# Side-chain swaps in a minibinder against a bacterial cupin protein

The target was a bacterial (S)-ureidoglycine aminohydrolase cupin domain-containing protein, possibly one domain of it.

Target sequence: MPVPPVVSFQDPLPDAESYRPDAAKVLAGDPVQQVANVFSSADGRFNCGVWSGEPGKWRVSFSENEFCRLLEGVLIVTADDGPARTFRAGDAFVMPAGFEGTWEVVERATKLYAVYE

Starting binder sequence: DETERVYRLLSPDDLRRLYEQFQRAIRRQNSATPMQHVYFHFESGEMLRIPLEMVAEILRKAGFEV

Folding the sequences together gives this model.
């Protein structure tokens, strides 16, 4: 097998795709998101890319672990039975599998993500 | 049609692997970073980017519960 090439986020990004959470999960605003997935491992378990989201608040549940590096904006992440956490540009955090709660985009946000399932 | 063309490219083992990836993608739809496609890699190293709706059609055609 030939050595696989390094994948650079500095190369042209693939076309982003827009997404809205199910309307029943939206609590405020119109949190339109865009995702450009840059790399997918051969077994599909590891995916990385660039995400952006418009202001809004919606319910989330995670079945996967996700590393996030916030590049722009302000997020508030609130667990159903726990505290709210605010993240700003430059922050990094992990959404662990099993998380249940809400994400709120306070200011239009951009993040790098890496998802393992 | 495109669905039929893609279906014909997939061996039984490919279909099993596609099903596993589809199940993960569906579970992930409620997270903050859902995927709208499955990125399917053949053993050759070639990759197909298949919309979730089409993946579901292919899997149903192959007899999977989706």
């Amino acid at each position: 097998m030939p050595v696989p090439p390094v994948v650079s986020f500095q190369d042209p990004l693939p076309d982003a795709e827009s997404y809205r959470p199910d309307a029943a999960k939206v609590l405020a605003g119109d949190p339109v998101q865009q995702v450009a997935n840059v790399f997918s491992s051969a077994d599909g378990r590891f995916n990385c890319g660039v995400w952006s989201g418009e202001p809004g608040k919606w319910r989330v549940s995670f079945s996967e672990n996700e590393f996030c590096r916030l590049l722009e904006g302000v997020l508030i992440v609130t667990a159903d039975d726990g505290p709210a956490r605010t993240f700003r540009a430059g922050d990094a955090f992990v959404m662990p599998a099993g998380f249940e709660g809400t994400w709120e985009v306070v200011e239009r946000a951009t993040k790098l993500y890496a998802v393992y399932e | 049609d495109e669905t039929e063309r893609v279906y014909r490219l997939l061996s039984p083992d490919d279909l099993r692997r596609l099903y596993e990836q589809f199940q993960r993608a569906i579970r992930r739809q409620n997270s903050a970073t859902p995927m709208q496609h499955v990125y399917f890699h053949f053993e050759s190293g070639e990759m197909l980017r298949i919309p979730l709706e089409m993946v579901a059609e292919i899997l149903r055609k192959a007899g999977f519960e989706v």

All structures and binding outcomes here came from computational predictions of the complex, not from measurements.

## Trial 1: proline 34 to alanine

Swapping proline 34 to alanine appeared to improve predicted binding greatly. This binder loop residue still lay against target Tyr19 and now also formed a backbone hydrogen bond with it. Among other shifts, binder Gln36 gained a backbone hydrogen bond to target Glu17. Proline lacks an amide hydrogen and restricts the backbone, so alanine probably let the loop pair better with the target strand. This design became the current lead.

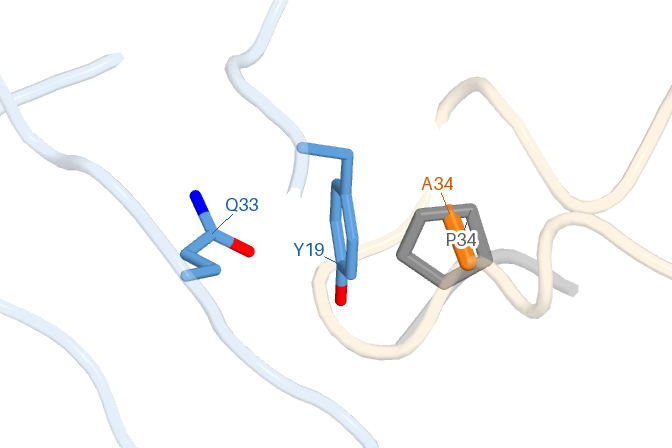
Proline 34 (gray) to alanine (orange), with target Tyr19 and Gln33 in blue. In every panel, a dashed line is a polar contact in that particular model; the text follows the consensus of the predictions, so the two can differ.

## Trial 2: glutamine 36 to arginine

The call for glutamine 36 to arginine was that predicted binding stayed about flat. Arginine kept this loop position's contacts with target Glu17 and Tyr19 and added a hydrogen bond to the backbone of target Arg20. However, binder Arg49 lost its salt bridge to target Glu17, perhaps cancelling the gain. The swap was not kept.

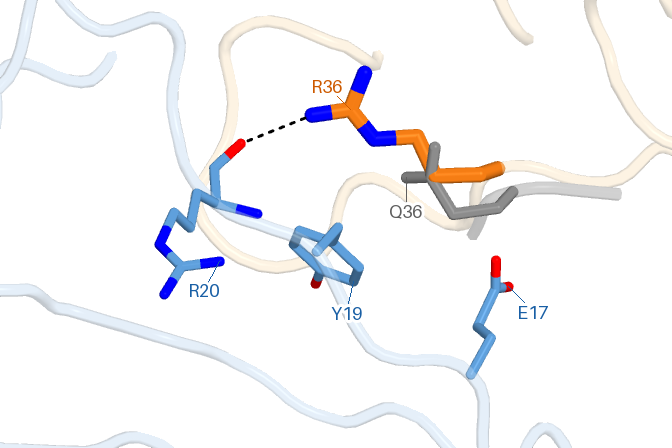
Glutamine 36 to arginine, with target Glu17, Tyr19 and Arg20.

## Trial 3: threonine 33 to tyrosine

Threonine 33 to tyrosine was flagged in the prediction as probably far looser than the current lead. From the binder loop, threonine had hydrogen-bonded to target Glu66 and Lys111 and rested against Tyr113. The variant could not be placed reliably on the target. A large aromatic ring plausibly did not fit a polar site suited to a small hydroxyl side chain.

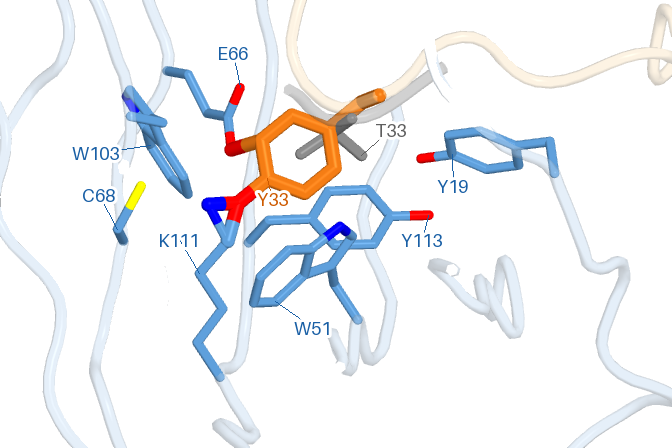
Threonine 33 to tyrosine, with target residues including Glu66, Lys111 and Tyr113.

## Trial 4: methionine 35 to glutamine

Changing methionine 35 to glutamine appeared to impair modelled binding. Methionine, also in the loop, had packed against target Asn37 and Asn47, whereas glutamine only grazed Asn47. The salt bridge from binder Arg28 and the backbone hydrogen bond from binder Gln36 also disappeared. Despite its polar neighbours, this position seemed better served by a flexible nonpolar chain.

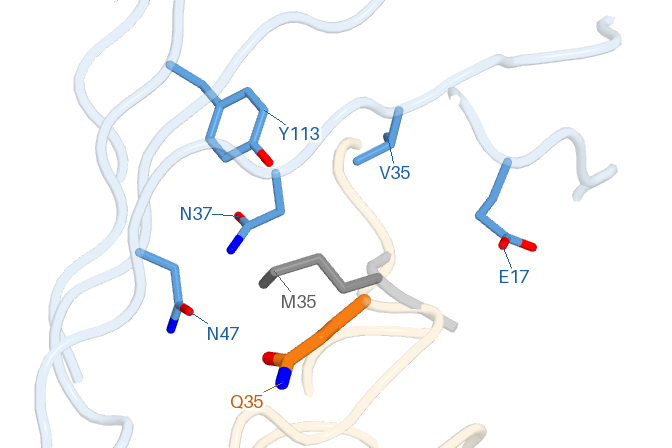
Methionine 35 to glutamine, with target residues including Asn37 and Asn47.

## Trial 5: tyrosine 39 to lysine

For tyrosine 39 to lysine, the call was that computed binding fell sharply. Tyrosine, on the binder's first strand, had covered target Asn37 and Ser40. Lysine still touched Ser40 but traded the Asn37 packing for a hydrogen bond to its backbone, while binder His41 lost its hydrogen bonds to the target. The broad ring may have helped seat the strand.

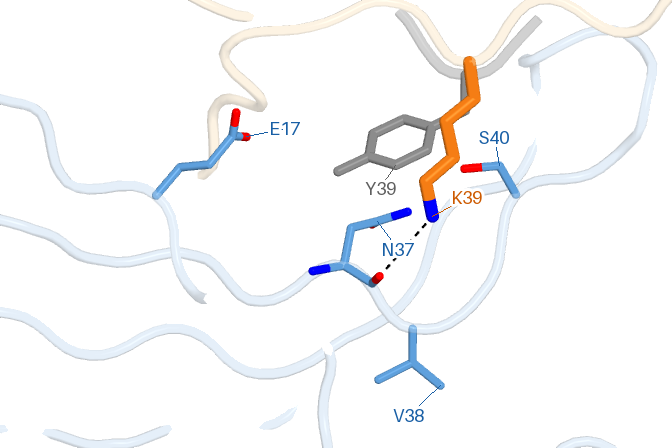
Tyrosine 39 to lysine, with target Glu17, Asn37, Val38 and Ser40.

## Trial 6: histidine 41 to tyrosine

The prediction flagged histidine 41 to tyrosine as probably looser than the current lead. Further along the same strand, histidine had hydrogen-bonded to the backbone of target Ser40 and Ser41. Tyrosine kept the Ser40 bond and the contact with target Ala42 but merely leaned on Ser41. Histidine's compact ring, with its two nitrogens, likely matched this backbone better.

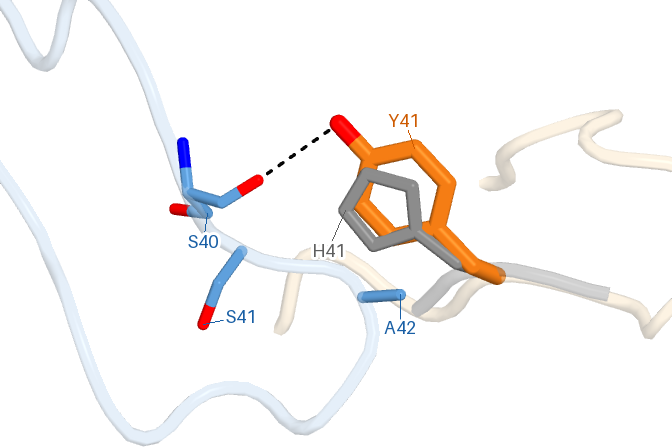
Histidine 41 to tyrosine, with target Ser40, Ser41 and Ala42.

## Trial 7: arginine 28 to lysine

The swap of arginine 28 to lysine appeared to weaken predicted binding. Arginine, in the binder's second helix, had lain against target Glu64 and formed a salt bridge with Glu117. Lysine retained only the Glu64 contact. Keeping the charge did not keep the bridge, and lysine apparently offered nothing in its place.

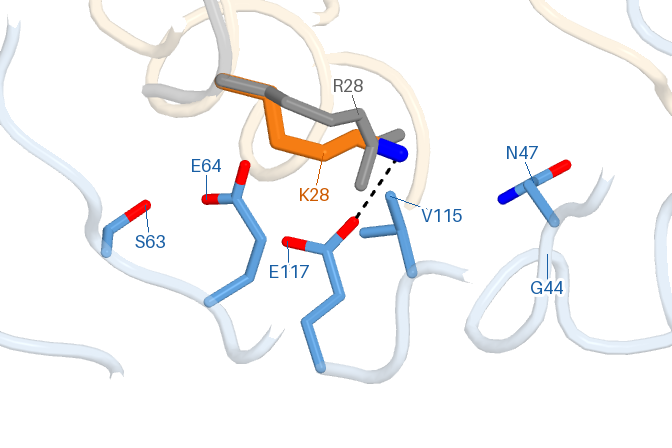
Arginine 28 to lysine, with target residues including Glu64 and Glu117.

## Trial 8: arginine 28 to valine

The call for arginine 28 to valine was that modelled binding went down. Valine also touched target Glu64 without bridging to Glu117, and a new contact between binder Gln21 and target Gly44 did not compensate. Valine is short and branches next to the backbone, which may have made it a poor substitute in a helix.

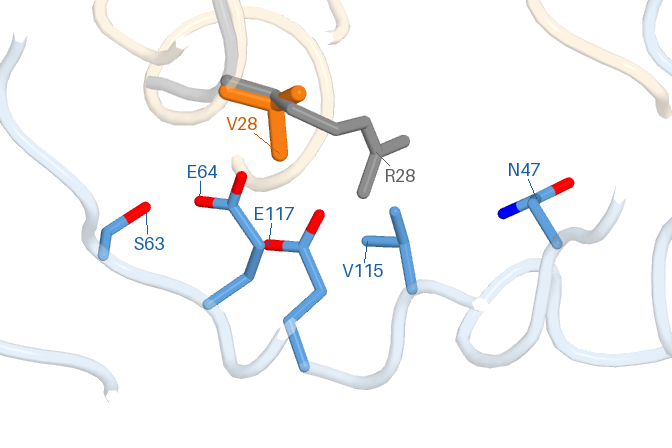
Arginine 28 to valine, with target residues including Glu64, Val115 and Glu117.

## Trial 9: asparagine 30 to leucine

Asparagine 30 to leucine was flagged as probably looser in the model than the current lead. At the end of the second helix, leucine preserved the backbone pairing with target Ser61 but lost the packing there and the hydrogen bond to target Lys25. Binder Arg28 also let go of target Glu64 and Glu117. A polar group able to engage Lys25 seemed useful here.

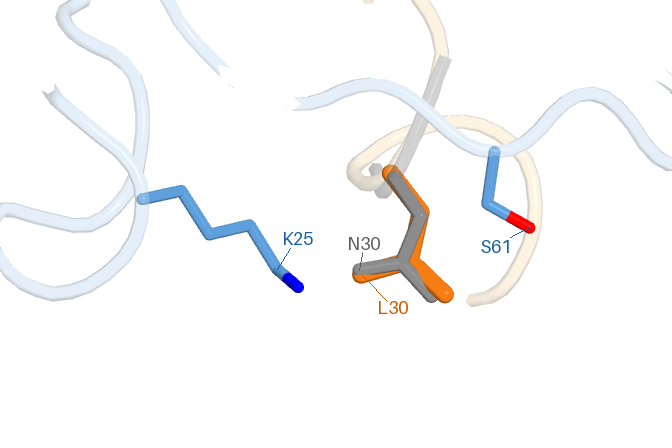
Asparagine 30 to leucine, with target Lys25 and Ser61.

## Trial 10: arginine 17 to tryptophan

Swapping arginine 17 to tryptophan appeared to impair predicted binding severely. Arginine, earlier in that helix, had only brushed target Ala42. Tryptophan settled against target Asp43, binder His37 and Tyr39 gained contacts with target Glu17, and binder His41 lost its hydrogen bond to target Ser41. These changes did not readily explain so large a drop.

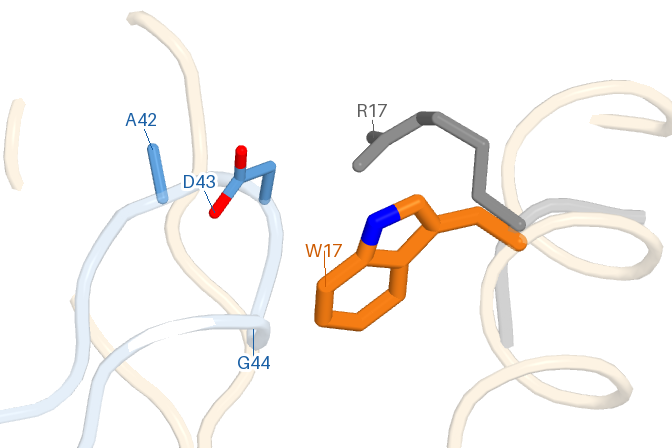
Arginine 17 to tryptophan, with target Ala42, Asp43 and Gly44.

## Trial 11: alanine 32 to valine

For alanine 32 to valine, the call was that predicted binding went up. In the binder loop, alanine had touched target Phe62 and Trp103, and valine extended that packing to Trp51 and Trp58. The backbone hydrogen bond to target Tyr19 survived, while the one to Trp51 was lost. Filling this aromatic pocket more fully probably outweighed the loss. The design carrying Val32 and Ala34 became the current lead.

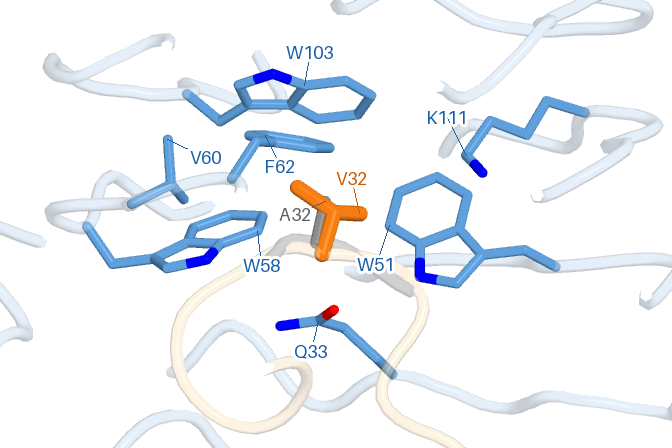
Alanine 32 to valine, with target residues including Trp51, Trp58, Phe62 and Trp103.

## Trial 12: serine 31 to aspartate

The prediction flagged serine 31 to aspartate as probably looser than the current lead. This loop serine had paired backbones with target Ser61, touched Phe62 and hydrogen-bonded to Glu64. Aspartate lost the Ser61 pairing but bonded to target Ser63 and the Glu64 backbone, and nearby salt bridges rearranged. The lost pairing and a negative charge beside Glu64 likely cost more than the new bonds returned.

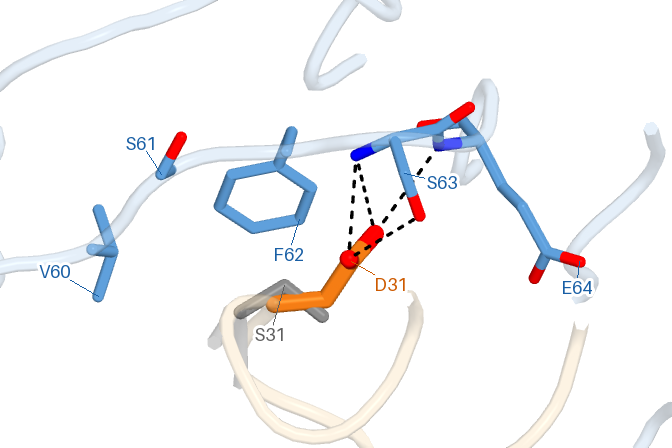
Serine 31 to aspartate, with target residues including Ser61, Ser63 and Glu64.

## Trial 13: alanine 34 to tryptophan

Changing alanine 34 to tryptophan appeared to impair computed binding. Tryptophan kept alanine's backbone hydrogen bond and packing with target Tyr19. Binder Gln36, however, stopped packing against target Glu17 and Tyr19 and bonded to the Ser18 backbone. The bulky ring may have disturbed how the neighbouring part of the loop sat.

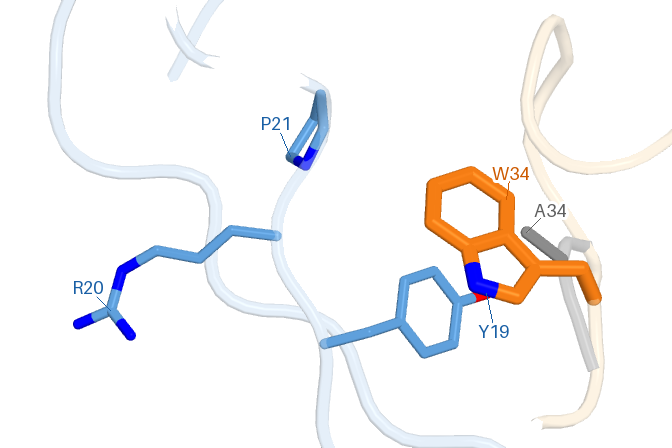
Alanine 34 to tryptophan, with target Tyr19, Arg20 and Pro21.

## Trial 14: alanine 34 to arginine

The call for alanine 34 to arginine was that predicted binding dropped steeply. Arginine held on to target Tyr19 and added a hydrogen bond to the backbone of target Arg20, yet binder Gln36 again came away from Tyr19. Crowding may have contributed, though the contacts left the size of the penalty unexplained.

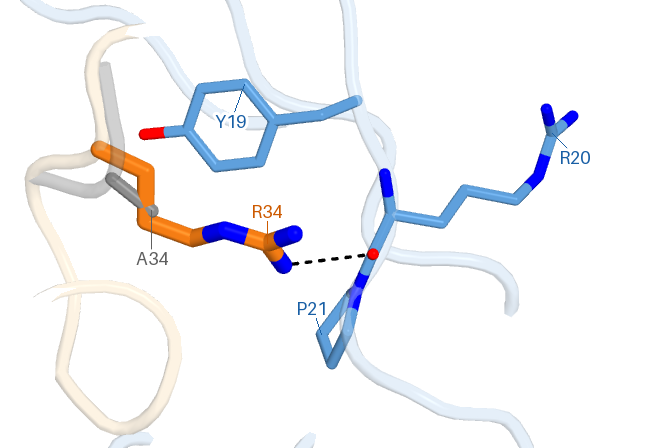
Alanine 34 to arginine, with target Tyr19, Arg20 and Pro21.

## Trial 15: tyrosine 39 to methionine

Tyrosine 39 to methionine was flagged in the model as probably looser than the current lead. Methionine reached target Ser40 but not Asn37, and binder His41 lost its hydrogen bond to target Ser41. As with lysine, a flexible chain seemed unable to replace the ring's packing or its support of the strand.

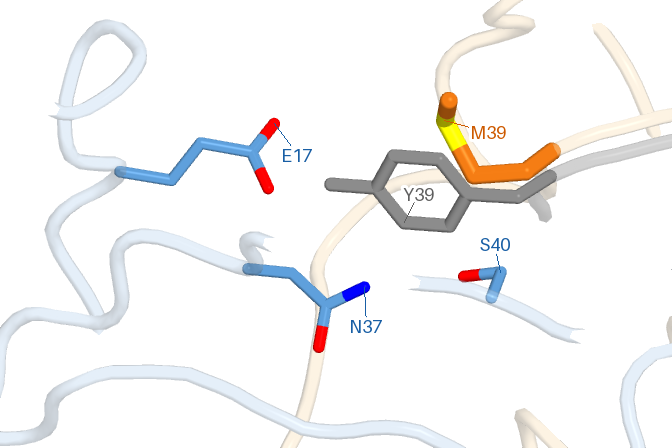
Tyrosine 39 to methionine, with target Glu17, Asn37 and Ser40.

## Trial 16: arginine 28 to leucine

Swapping arginine 28 to leucine appeared to have essentially no effect on predicted binding. Leucine rested against target Glu64 and lost all contact with Glu117, so the salt bridge seemed dispensable. The contacts did not explain why leucine fared better than lysine or valine, which were tried on an earlier lead. Being both nonpolar and well suited to a helix may have helped. The current lead kept arginine.

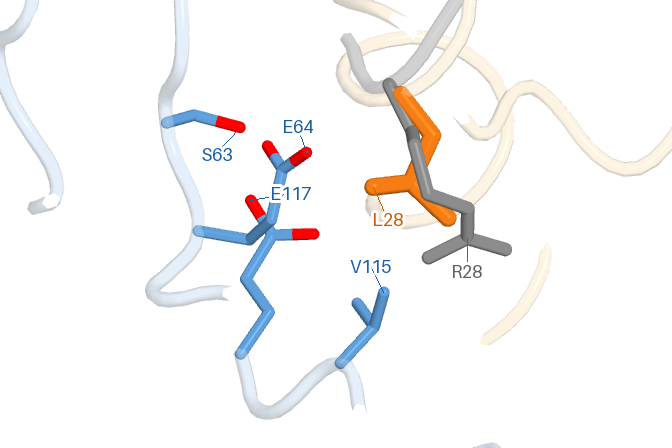
Arginine 28 to leucine, with target Ser63, Glu64, Val115 and Glu117.

## Trial 17: serine 31 to valine

For serine 31 to valine, the call was that modelled binding fell a long way. No dependable arrangement of the complex emerged, so new contacts could not be assigned. Valine lacks a hydroxyl to offer target Glu64, and its branching may have crowded the loop beside target Phe62.

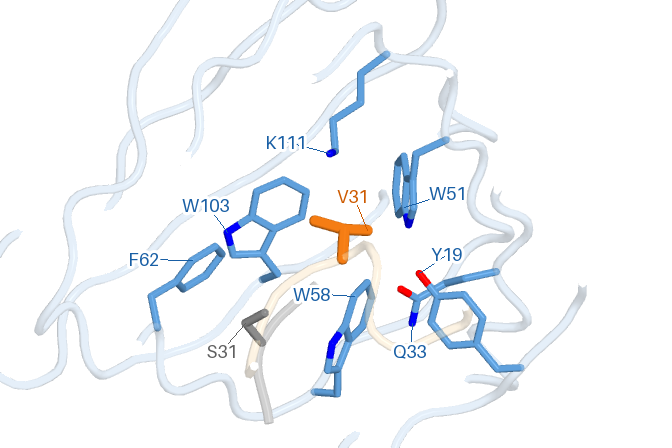
Serine 31 to valine, overlaid on the earlier design's pose, with target residues including Trp51, Phe62 and Trp103.

## Trial 18: serine 31 to leucine

The prediction flagged serine 31 to leucine as probably far looser than the current lead. The binder's placement was again uncertain. Leucine, too, could not supply serine's side-chain hydrogen bond to target Glu64. Together with aspartate and valine, it suggested that this position needed a small, neutral, polar residue.

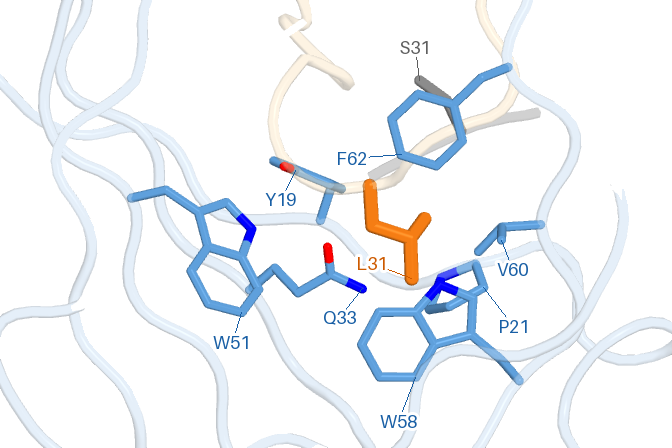
Serine 31 to leucine, overlaid on the earlier design's pose, with target residues including Tyr19, Trp58 and Phe62.

## Trial 19: alanine 34 to valine

Changing alanine 34 to valine appeared to weaken predicted binding. Valine preserved the contacts with target Tyr19, and binder Gln21 gained one with target Asp43. Binder Gln36 nevertheless lost its packing against Tyr19, as it had with tryptophan and arginine at position 34. Even modest extra bulk seemed to unsettle this stretch.

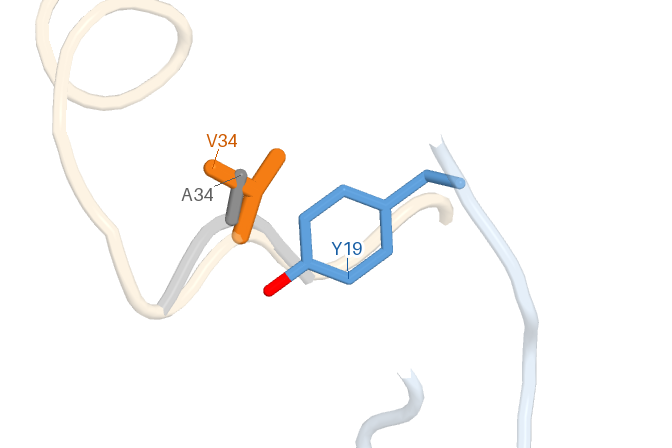
Alanine 34 to valine, with target Tyr19.

## The final design: proline 34 to alanine with alanine 32 to valine

The best design carried only these two swaps. Its interface was modelled with confidence, and its predicted binding was far better than that of the starting binder.

Final binder sequence: DETERVYRLLSPDDLRRLYEQFQRAIRRQNSVTAMQHVYFHFESGEMLRIPLEMVAEILRKAGFEV

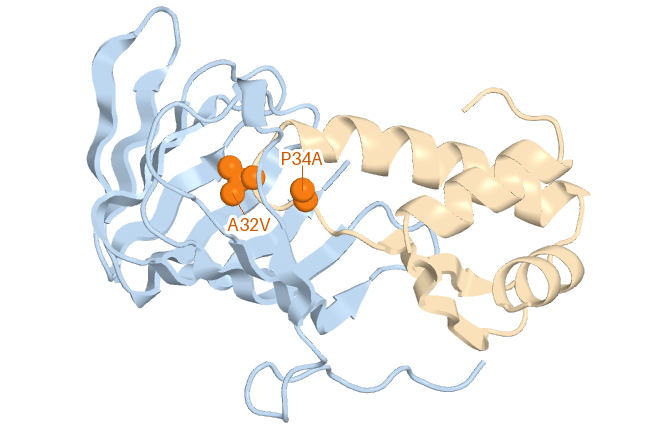
The whole final complex, with the target pale blue, the binder pale orange, and binder Val32 and Ala34 side chains as orange spheres.

## What this target wanted from a binder

The predictions favored a closely fitted binder loop at positions 31 to 36. Val32 supplied a compact hydrophobic group for the pocket of target Trp51, Trp58, Phe62 and Trp103. Small hydroxyl side chains flanked it, with Ser31 bonding to target Glu64 and Thr33 to target Glu66 and Lys111. Alanine did best at 34, combining little bulk with a backbone free to bond to target Tyr19, and nonpolar methionine was preferred to glutamine at 35.

Outside the loop, the predictions favored the binder's polar Asn30 near target Lys25, its aromatic Tyr39 over target Asn37 and Ser40, and its His41 against the backbone of target Ser40 and Ser41. There was some latitude at binder position 36, where glutamine and arginine fared alike, and at 28, where leucine matched arginine but lysine and valine fell short.

The predictions disfavored proline or anything larger than alanine at binder position 34, acidic or hydrophobic residues at 31, leucine at 30, flexible chains at 39, and large aromatic rings at 17, 33 and 41. Several swaps added a hydrogen bond and still lowered predicted binding, so a new contact was best judged alongside what its neighbours lost.